# Fitting helices to a rolling circle replication-associated protein

A surface that mixes greasy and polar groups poses a chemical problem: a binder must cover the first without stripping water from the second and leaving them unpaired. On this rolling circle replication-associated protein, the target's I57, F59, Y130 and F133 formed a hydrophobic patch, bordered by a helix carrying A117 and T121 and by polar R55, E131, T135 and N137.

Target sequence: MITSTSHTHWVTLNFHNDYDLHRGQKRLRMWSLDVIRRIFHSKTFSAVKLDQLFRFIAFPEHTKTGHLHYHLPMWVHESRHDWFAKVAAPIWKKIVPTGTADIQPIKQGADDLNWVAIYATKHVSRPFSYENFVTSNMLDLPATGGPAKPSHHINNKGA

Starting minibinder, 82 residues: MSRRKSRSEEEQEARDRENLARLFKLFIEAVLAIEDGKSDEEIKELADRFAKEASNSKLSPRVREKARVMGRALLRKIKKNQ

Predicted structure:
Amino acid sequence: MITSTSHTHWVTLNFHNDYDLHRGQKRLRMWSLDVIRRIFHSKTFSAVKLDQLFRFIAFPEHTKTGHLHYHLPMWVHESRHDWFAKVAAPIWKKIVPTGTADIQPIKQGADDLNWVAIYATKHVSRPFSYENFVTSNMLDLPATGGPAKPSHHINNKGA
Amino acid sequence: MSRRKSRSEEEQEARDRENLARLFKLFIEAVLAIEDGKSDEEIKELADRFAKEASNSKLSPRVREKARVMGRALLRKIKKNQ
Repeated sequence: MITSTSHTHWVTLNFHNDYDLHRGQKRLRMWSLDVIRRIFHSKTFSAVKLDQLFRFIAFPEHTKTGHLHYHLPMWVHESRHDWFAKVAAPIWKKIVPTGTADIQPIKQGADDLNWVAIYATKHVSRPFSYENFVTSNMLDLPATGGPAKPSHHINNKGA
Repeated sequence: MSRRKSRSEEEQEARDRENLARLFKLFIEAVLAIEDGKSDEEIKELADRFAKEASNSKLSPRVREKARVMGRALLRKIKKNQ
């Protein structure tokens, strides 16, 4: 699978607001963290490197009105596609209340990069920023498979 | 005054999309190779293929500019990885 599929989804994260790249990257990181923790929290993934579970290259675009979008060719481990489809957009809405997210599965085929390239370029005039891309590795995301929240003897005593 | 595309403009746009898609595919492959820790030789091979496609004399001016921007971004990523 690693050699035959590099990307599984095309994601568009729309802010519907004029964020600069610094603020945008902060929200992108928050989204990535929340998604990872939601769909890869199981011990099953504790020995698996993040690069084998969740990867992307995010390309920023500021529209004519100054609104920020991120366009993300993404790879998500196949065992969690259903969970990703359920949680990715709601998590974005929580982090950016004005925002929307579009989650497009990439069609099955031998050349997912070709599909990604065609999909990304269907509007040649797009002010797509190739210069300011950010990868999942550049966001310093923590390792997956961290322990569940501690279930300890200490119960909530306040109230 | 809204402009409608002629058949010739639509054909040029289609060629532009195809050329840009080939460039973008190579760009992504190179970025991923760097992220995966591929050898300098593997990364150079992809960068050379990108440069060859980017120097195609048949690229329209706007695709050529996008290729130039991608090329700068790729070189910057290679340099940071050193």

All structures and outcomes here were computed, by predicting each complex and evaluating its interface, and none was measured. Each round altered the parent sequence, meaning the best design so far, and only improvements were carried forward. Substitutions always refer to the binder, which met the target through its helices 1 and 3.

## The aromatic patch and the adjoining helix

Round 1 set M70→K, in helix 3, against the parent sequence, and predicted binding was far inferior. Methionine had packed against target Y130. Lysine kept that contact and added a hydrogen bond, but several nearby packing contacts disappeared. The bond probably could not repay the cost of placing a charge in hydrophobic surroundings.

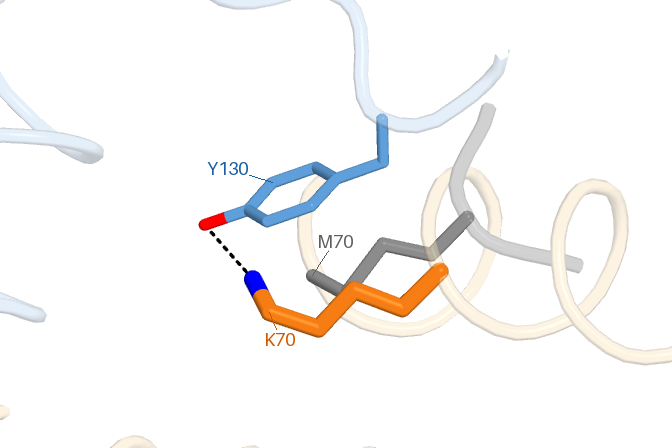
M70→K beside target Y130, with the old side chain gray, the new one orange and target residues blue. Dashes in these pictures mark polar contacts in a single prediction; the discussion ignores those that don't recur across predictions.

In round 2, the binder bearing R17→E, A21→I and F24→T in helix 1 outperformed the parent sequence in predicted binding. Position 17 largely let go of target T121, while I21 packed on target I118 and T121, where alanine had touched A117. T24 gave up phenylalanine's contacts with target F59, F128 and Y130, instead packing on A117 and hydrogen bonding to T121. The trio may have fitted the target helix better, though no member could be credited alone. All three were carried forward.

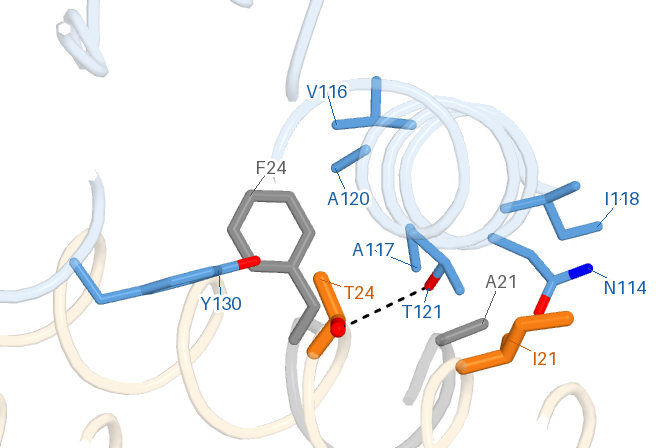
F24→T and A21→I near target A117, I118, T121 and Y130.

## The polar rim and the edges of the site

Round 3 introduced R4→K, E35→D and M70→K, and predicted affinity worsened sharply. Loop position 4 made no lasting contact either way. In helix 1, D35 kept glutamate's hydrogen bonds to target T135 and N137 and added a salt bridge to R55. K70 still lay against target Y130, but the whole binder shifted. Given round 1, that lysine was the likeliest cause.

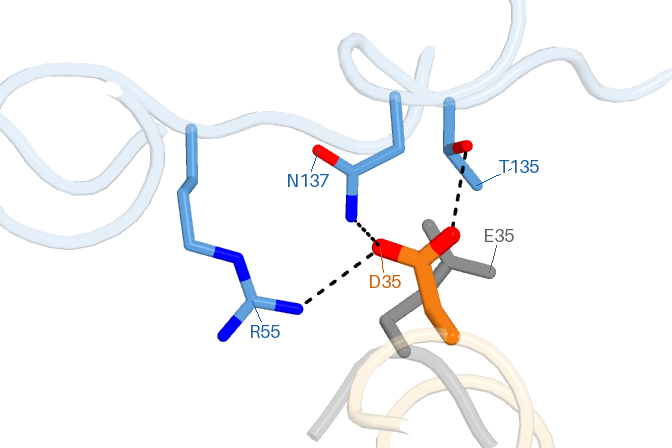
E35→D among target R55, T135 and N137.

According to the model, round 4's D36→Y, K66→T and A73→Y greatly lowered affinity. In helix 1, Y36 replaced a salt bridge to target R55 with a hydrogen bond and touched target I2. In helix 3, previously glancing contacts gave way to T66 packing on target Y130 and Y73 on F133. The lost charge pair may have outweighed this packing, but the effects were not separated.

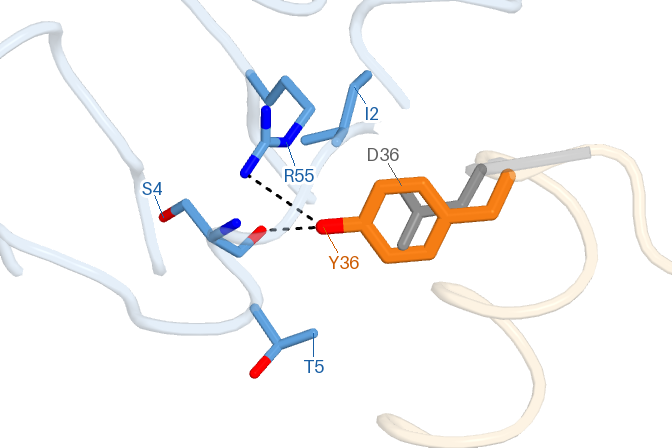
D36→Y near target I2 and R55.

Carrying E29→W in round 5, the binder was predicted to bind much like the parent sequence. This helix 1 position kept its contact with target L113, and tryptophan also reached M1. Extra surface at this edge apparently offered little.

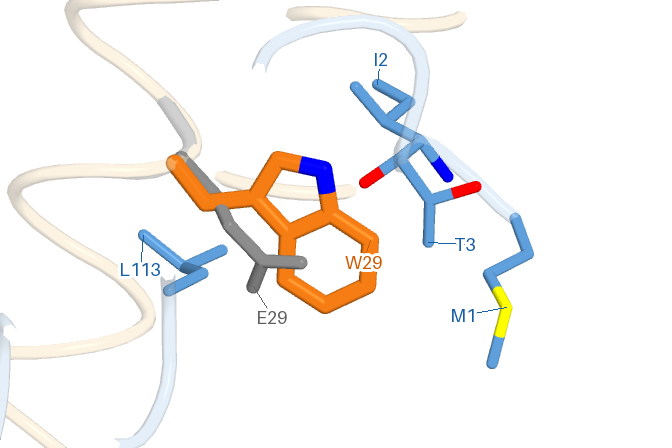
E29→W beside target M1 and L113.

In round 6, E35→Q seemed inconsequential for predicted binding. Glutamine stayed against target T135 but exchanged hydrogen bonds to T135 and N137 for ones to S136 and the F56 backbone. The rim evidently accepted a neutral polar group.

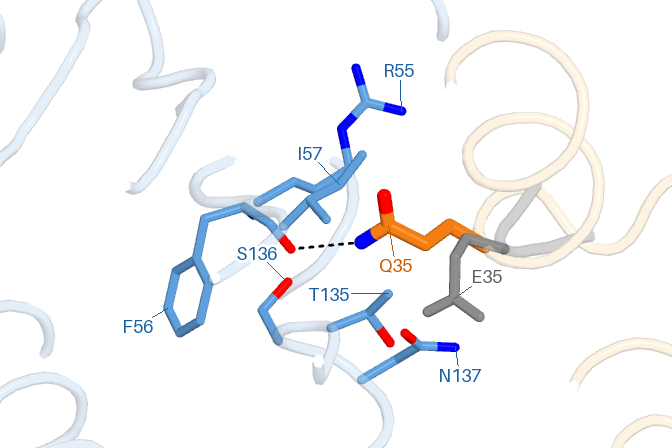
E35→Q among target F56, T135, S136 and N137.

## The central patch and its borders

Round 7 compared F27→E with the parent sequence and found computed binding far inferior. From the middle of helix 1, phenylalanine had packed on target F59, Y130 and F133, whereas glutamate reached only Y130. A carboxylate is costly to dehydrate and probably covered these rings poorly.

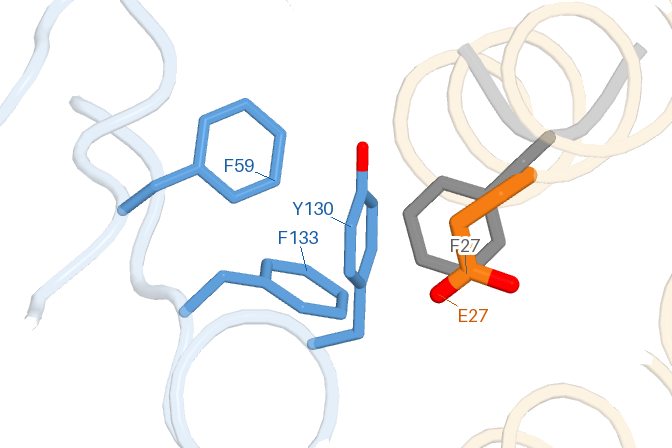
F27→E facing target F59, Y130 and F133.

The round 8 binder, bearing K25→L, I28→V and L32→Y in helix 1, underperformed the parent sequence in the prediction. L25 lost lysine's salt bridge to target D111 and its packing on L113 and A117. Position 28 moved from target L113 to I57 and F59, while Y32 extended leucine's I57 contact into packing and hydrogen bonds around H7, R55 and I57. The binder shifted, and its T24 left target A117 and T121, so gains along the strand may have cost contact with the helix.

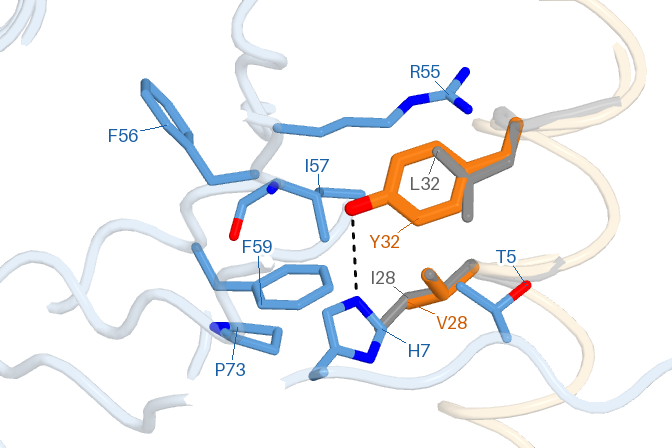
L32→Y and I28→V near target H7, R55, I57 and F59, with the old binder overlaid on the new pose.

Round 9 brought R76→G in helix 3, and predicted affinity was maintained. Arginine had by then only grazed target E131, so glycine's lack of contact probably sacrificed little.

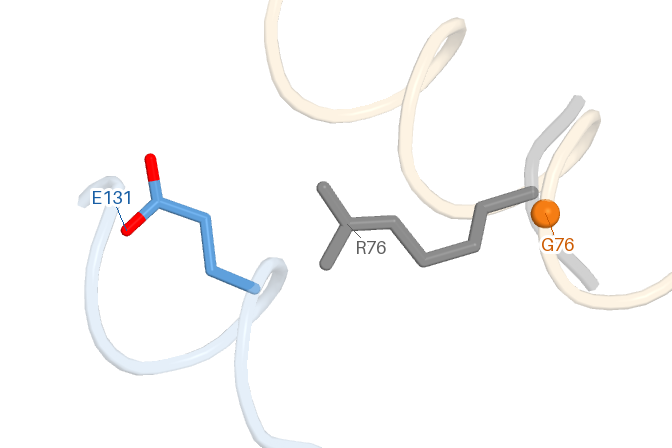
R76→G near target E131.

In round 10, the model suggested that L20→H, E29→Q and L32→H, all in helix 1, left affinity unaltered. H20 loosened leucine's contact with target T121, and Q29 stayed on L113. H32 kept target I57, added T5 and hydrogen bonded to H7. Binder E35 traded two hydrogen bonds for a salt bridge to target R55. Gains and losses may have cancelled.

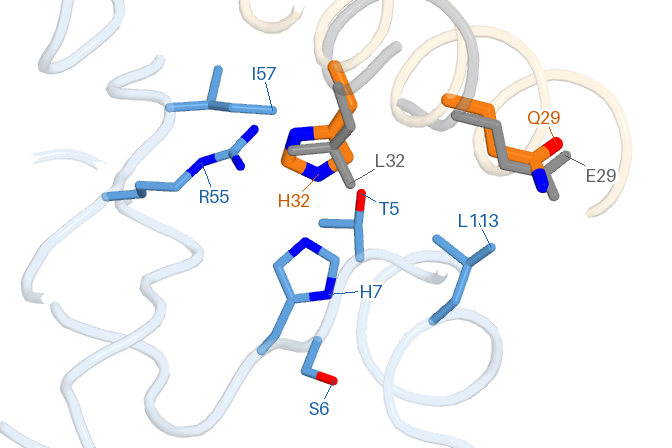
L32→H and E29→Q near target T5, H7, I57 and L113.

With L20→M, F27→R and D36→K in round 11, the design was expected to be a far weaker binder. Along helix 1, M20 only brushed target T121, R27 kept F59 and Y130 but lost F133, and K36 forfeited the R55 salt bridge. Both a charge in the aromatic patch and a reversed charge near R55 were plausible causes.

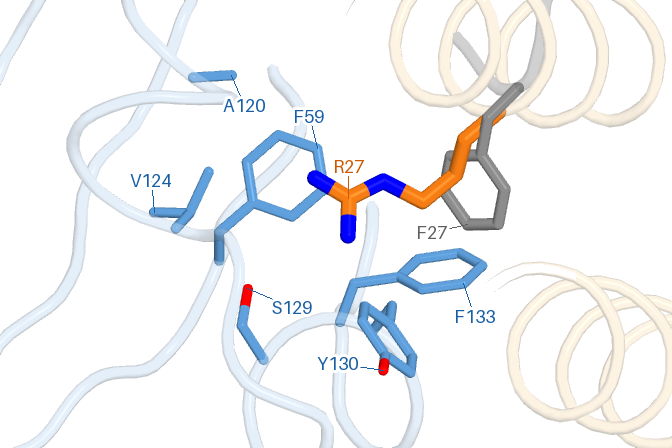
F27→R facing target F59, Y130 and F133.

## Helix 1 from the rim to the target helix

In round 12, E35→D alone appeared favorable to predicted binding. Aspartate still packed on target T135 and N137, but hydrogen bonded only to T135, while binder R76 gained a hydrogen bond to the target's E131 backbone. The shorter, less flexible side chain may have fitted better, although the contacts did not clearly explain the gain. D35 joined the parent sequence, and its result strengthened the case against K70 in round 3.

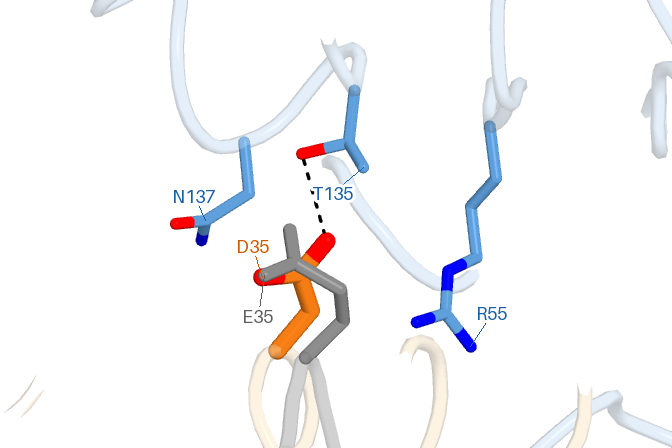
E35→D beside target R55, T135 and N137.

When round 13 set F27→A against the new parent sequence, modelled binding was inferior. Alanine retained target Y130 but lost F59 and F133. Since no charge was introduced, the ring's packing itself appeared to matter, and the milder loss suggested that glutamate had paid an additional penalty.

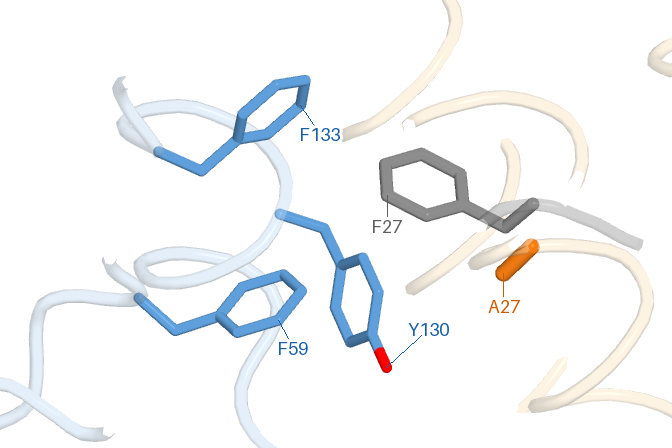
F27→A opposite target F59, Y130 and F133.

Round 14's binder, bearing D35→S, D36→R and K66→R, was predicted to underperform the parent sequence. S35 kept only its packing on target T135. R36 escaped aspartate's proximity to the like-charged target D51 but lost the R55 salt bridge. In helix 3, R66 turned a glancing contact into packing and hydrogen bonds with target S125 and Y130, apparently too little to offset the losses at the rim.

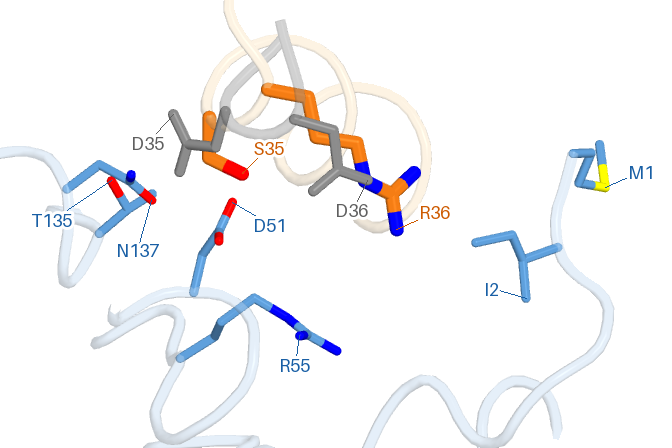
D35→S and D36→R near target D51, R55, T135 and N137.

Round 15 tested E17→A, and computed affinity held steady. Glutamate had only skimmed target T121 and K122, and alanine made no lasting contact. This pointed to positions 21 and 24 as the likelier source of round 2's gain.

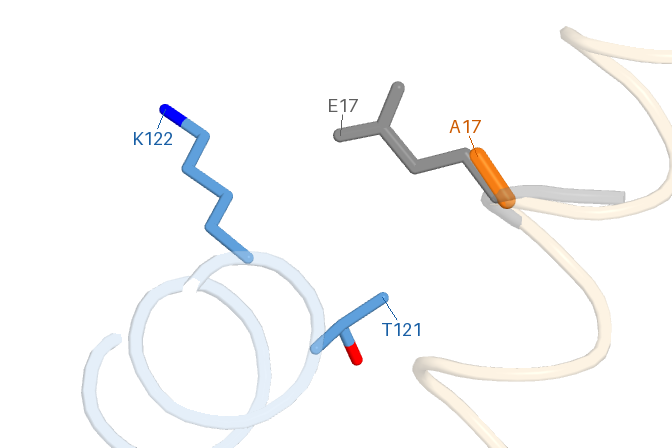
E17→A near target T121 and K122.

Per the model, T24→Y in round 16 lowered affinity. Threonine had packed on target A117. Tyrosine added A120, T121 and Y130, plus a hydrogen bond to the V124 backbone. These richer contacts did not explain the loss, though a ring may have been too bulky here, consistent with round 2.

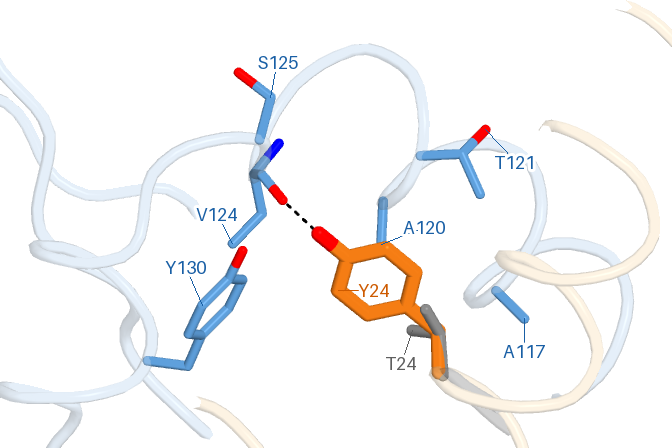
T24→Y among target A117, A120, T121, V124 and Y130.

Carrying F27→W, L32→F and A73→L in round 17, the binder was predicted to be far weaker than the parent sequence. W27 touched the same three target rings as phenylalanine. F32 kept target I57 and gained packing on H7 and R55, but lost W75 and a backbone hydrogen bond to R55. In helix 3, L73 moved from target Y130 to P127 and E131, while binder R72 and R76 lost their bonds to E131. Three enlargements together may have crowded the interface.

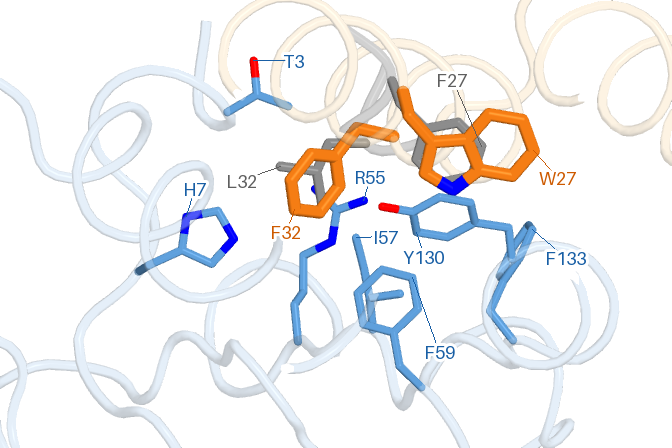
L32→F and F27→W near target H7, R55, I57, F59, Y130 and F133.

## The interface as a whole

The best design came from round 12 and combined R17→E, A21→I, F24→T and E35→D. Its interface was confidently modelled, and its predicted binding far exceeded that of the start.

Final sequence: MSRRKSRSEEEQEARDEENLIRLTKLFIEAVLAIDDGKSDEEIKELADRFAKEASNSKLSPRVREKARVMGRALLRKIKKNQ

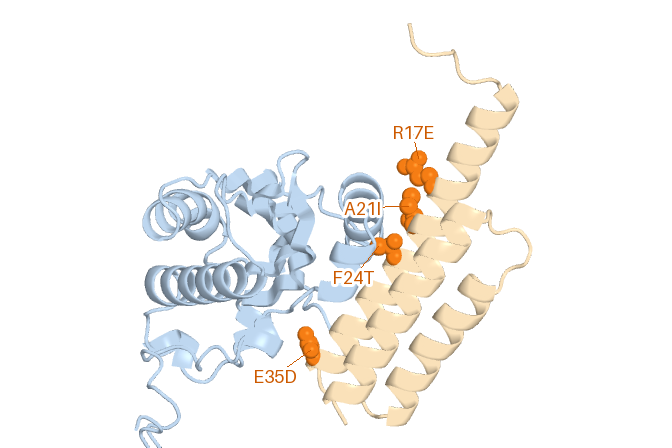
The final complex, with the target pale blue, the binder pale orange and side chains that differ from the start as orange spheres.

The predictions favored a hydrophobic center, with binder F27 against target F59, Y130 and F133, and M70 against Y130. Aliphatic binder residues at 28, 31 and 32 covered target I57. Along the target helix, they favored isoleucine at binder position 21 together with a small threonine at 24. At the rim, they preferred aspartate at 35 beside target T135 and N137. They also supported keeping binder D36 paired with target R55, although it was only ever replaced alongside other changes.

Binder positions 17, 29 and 76 tolerated the substitutions tried. The changes to avoid, on these predictions, were charge at 27 or 70, loss of the ring at 27, tyrosine at 24 and enlarging several interface side chains at once.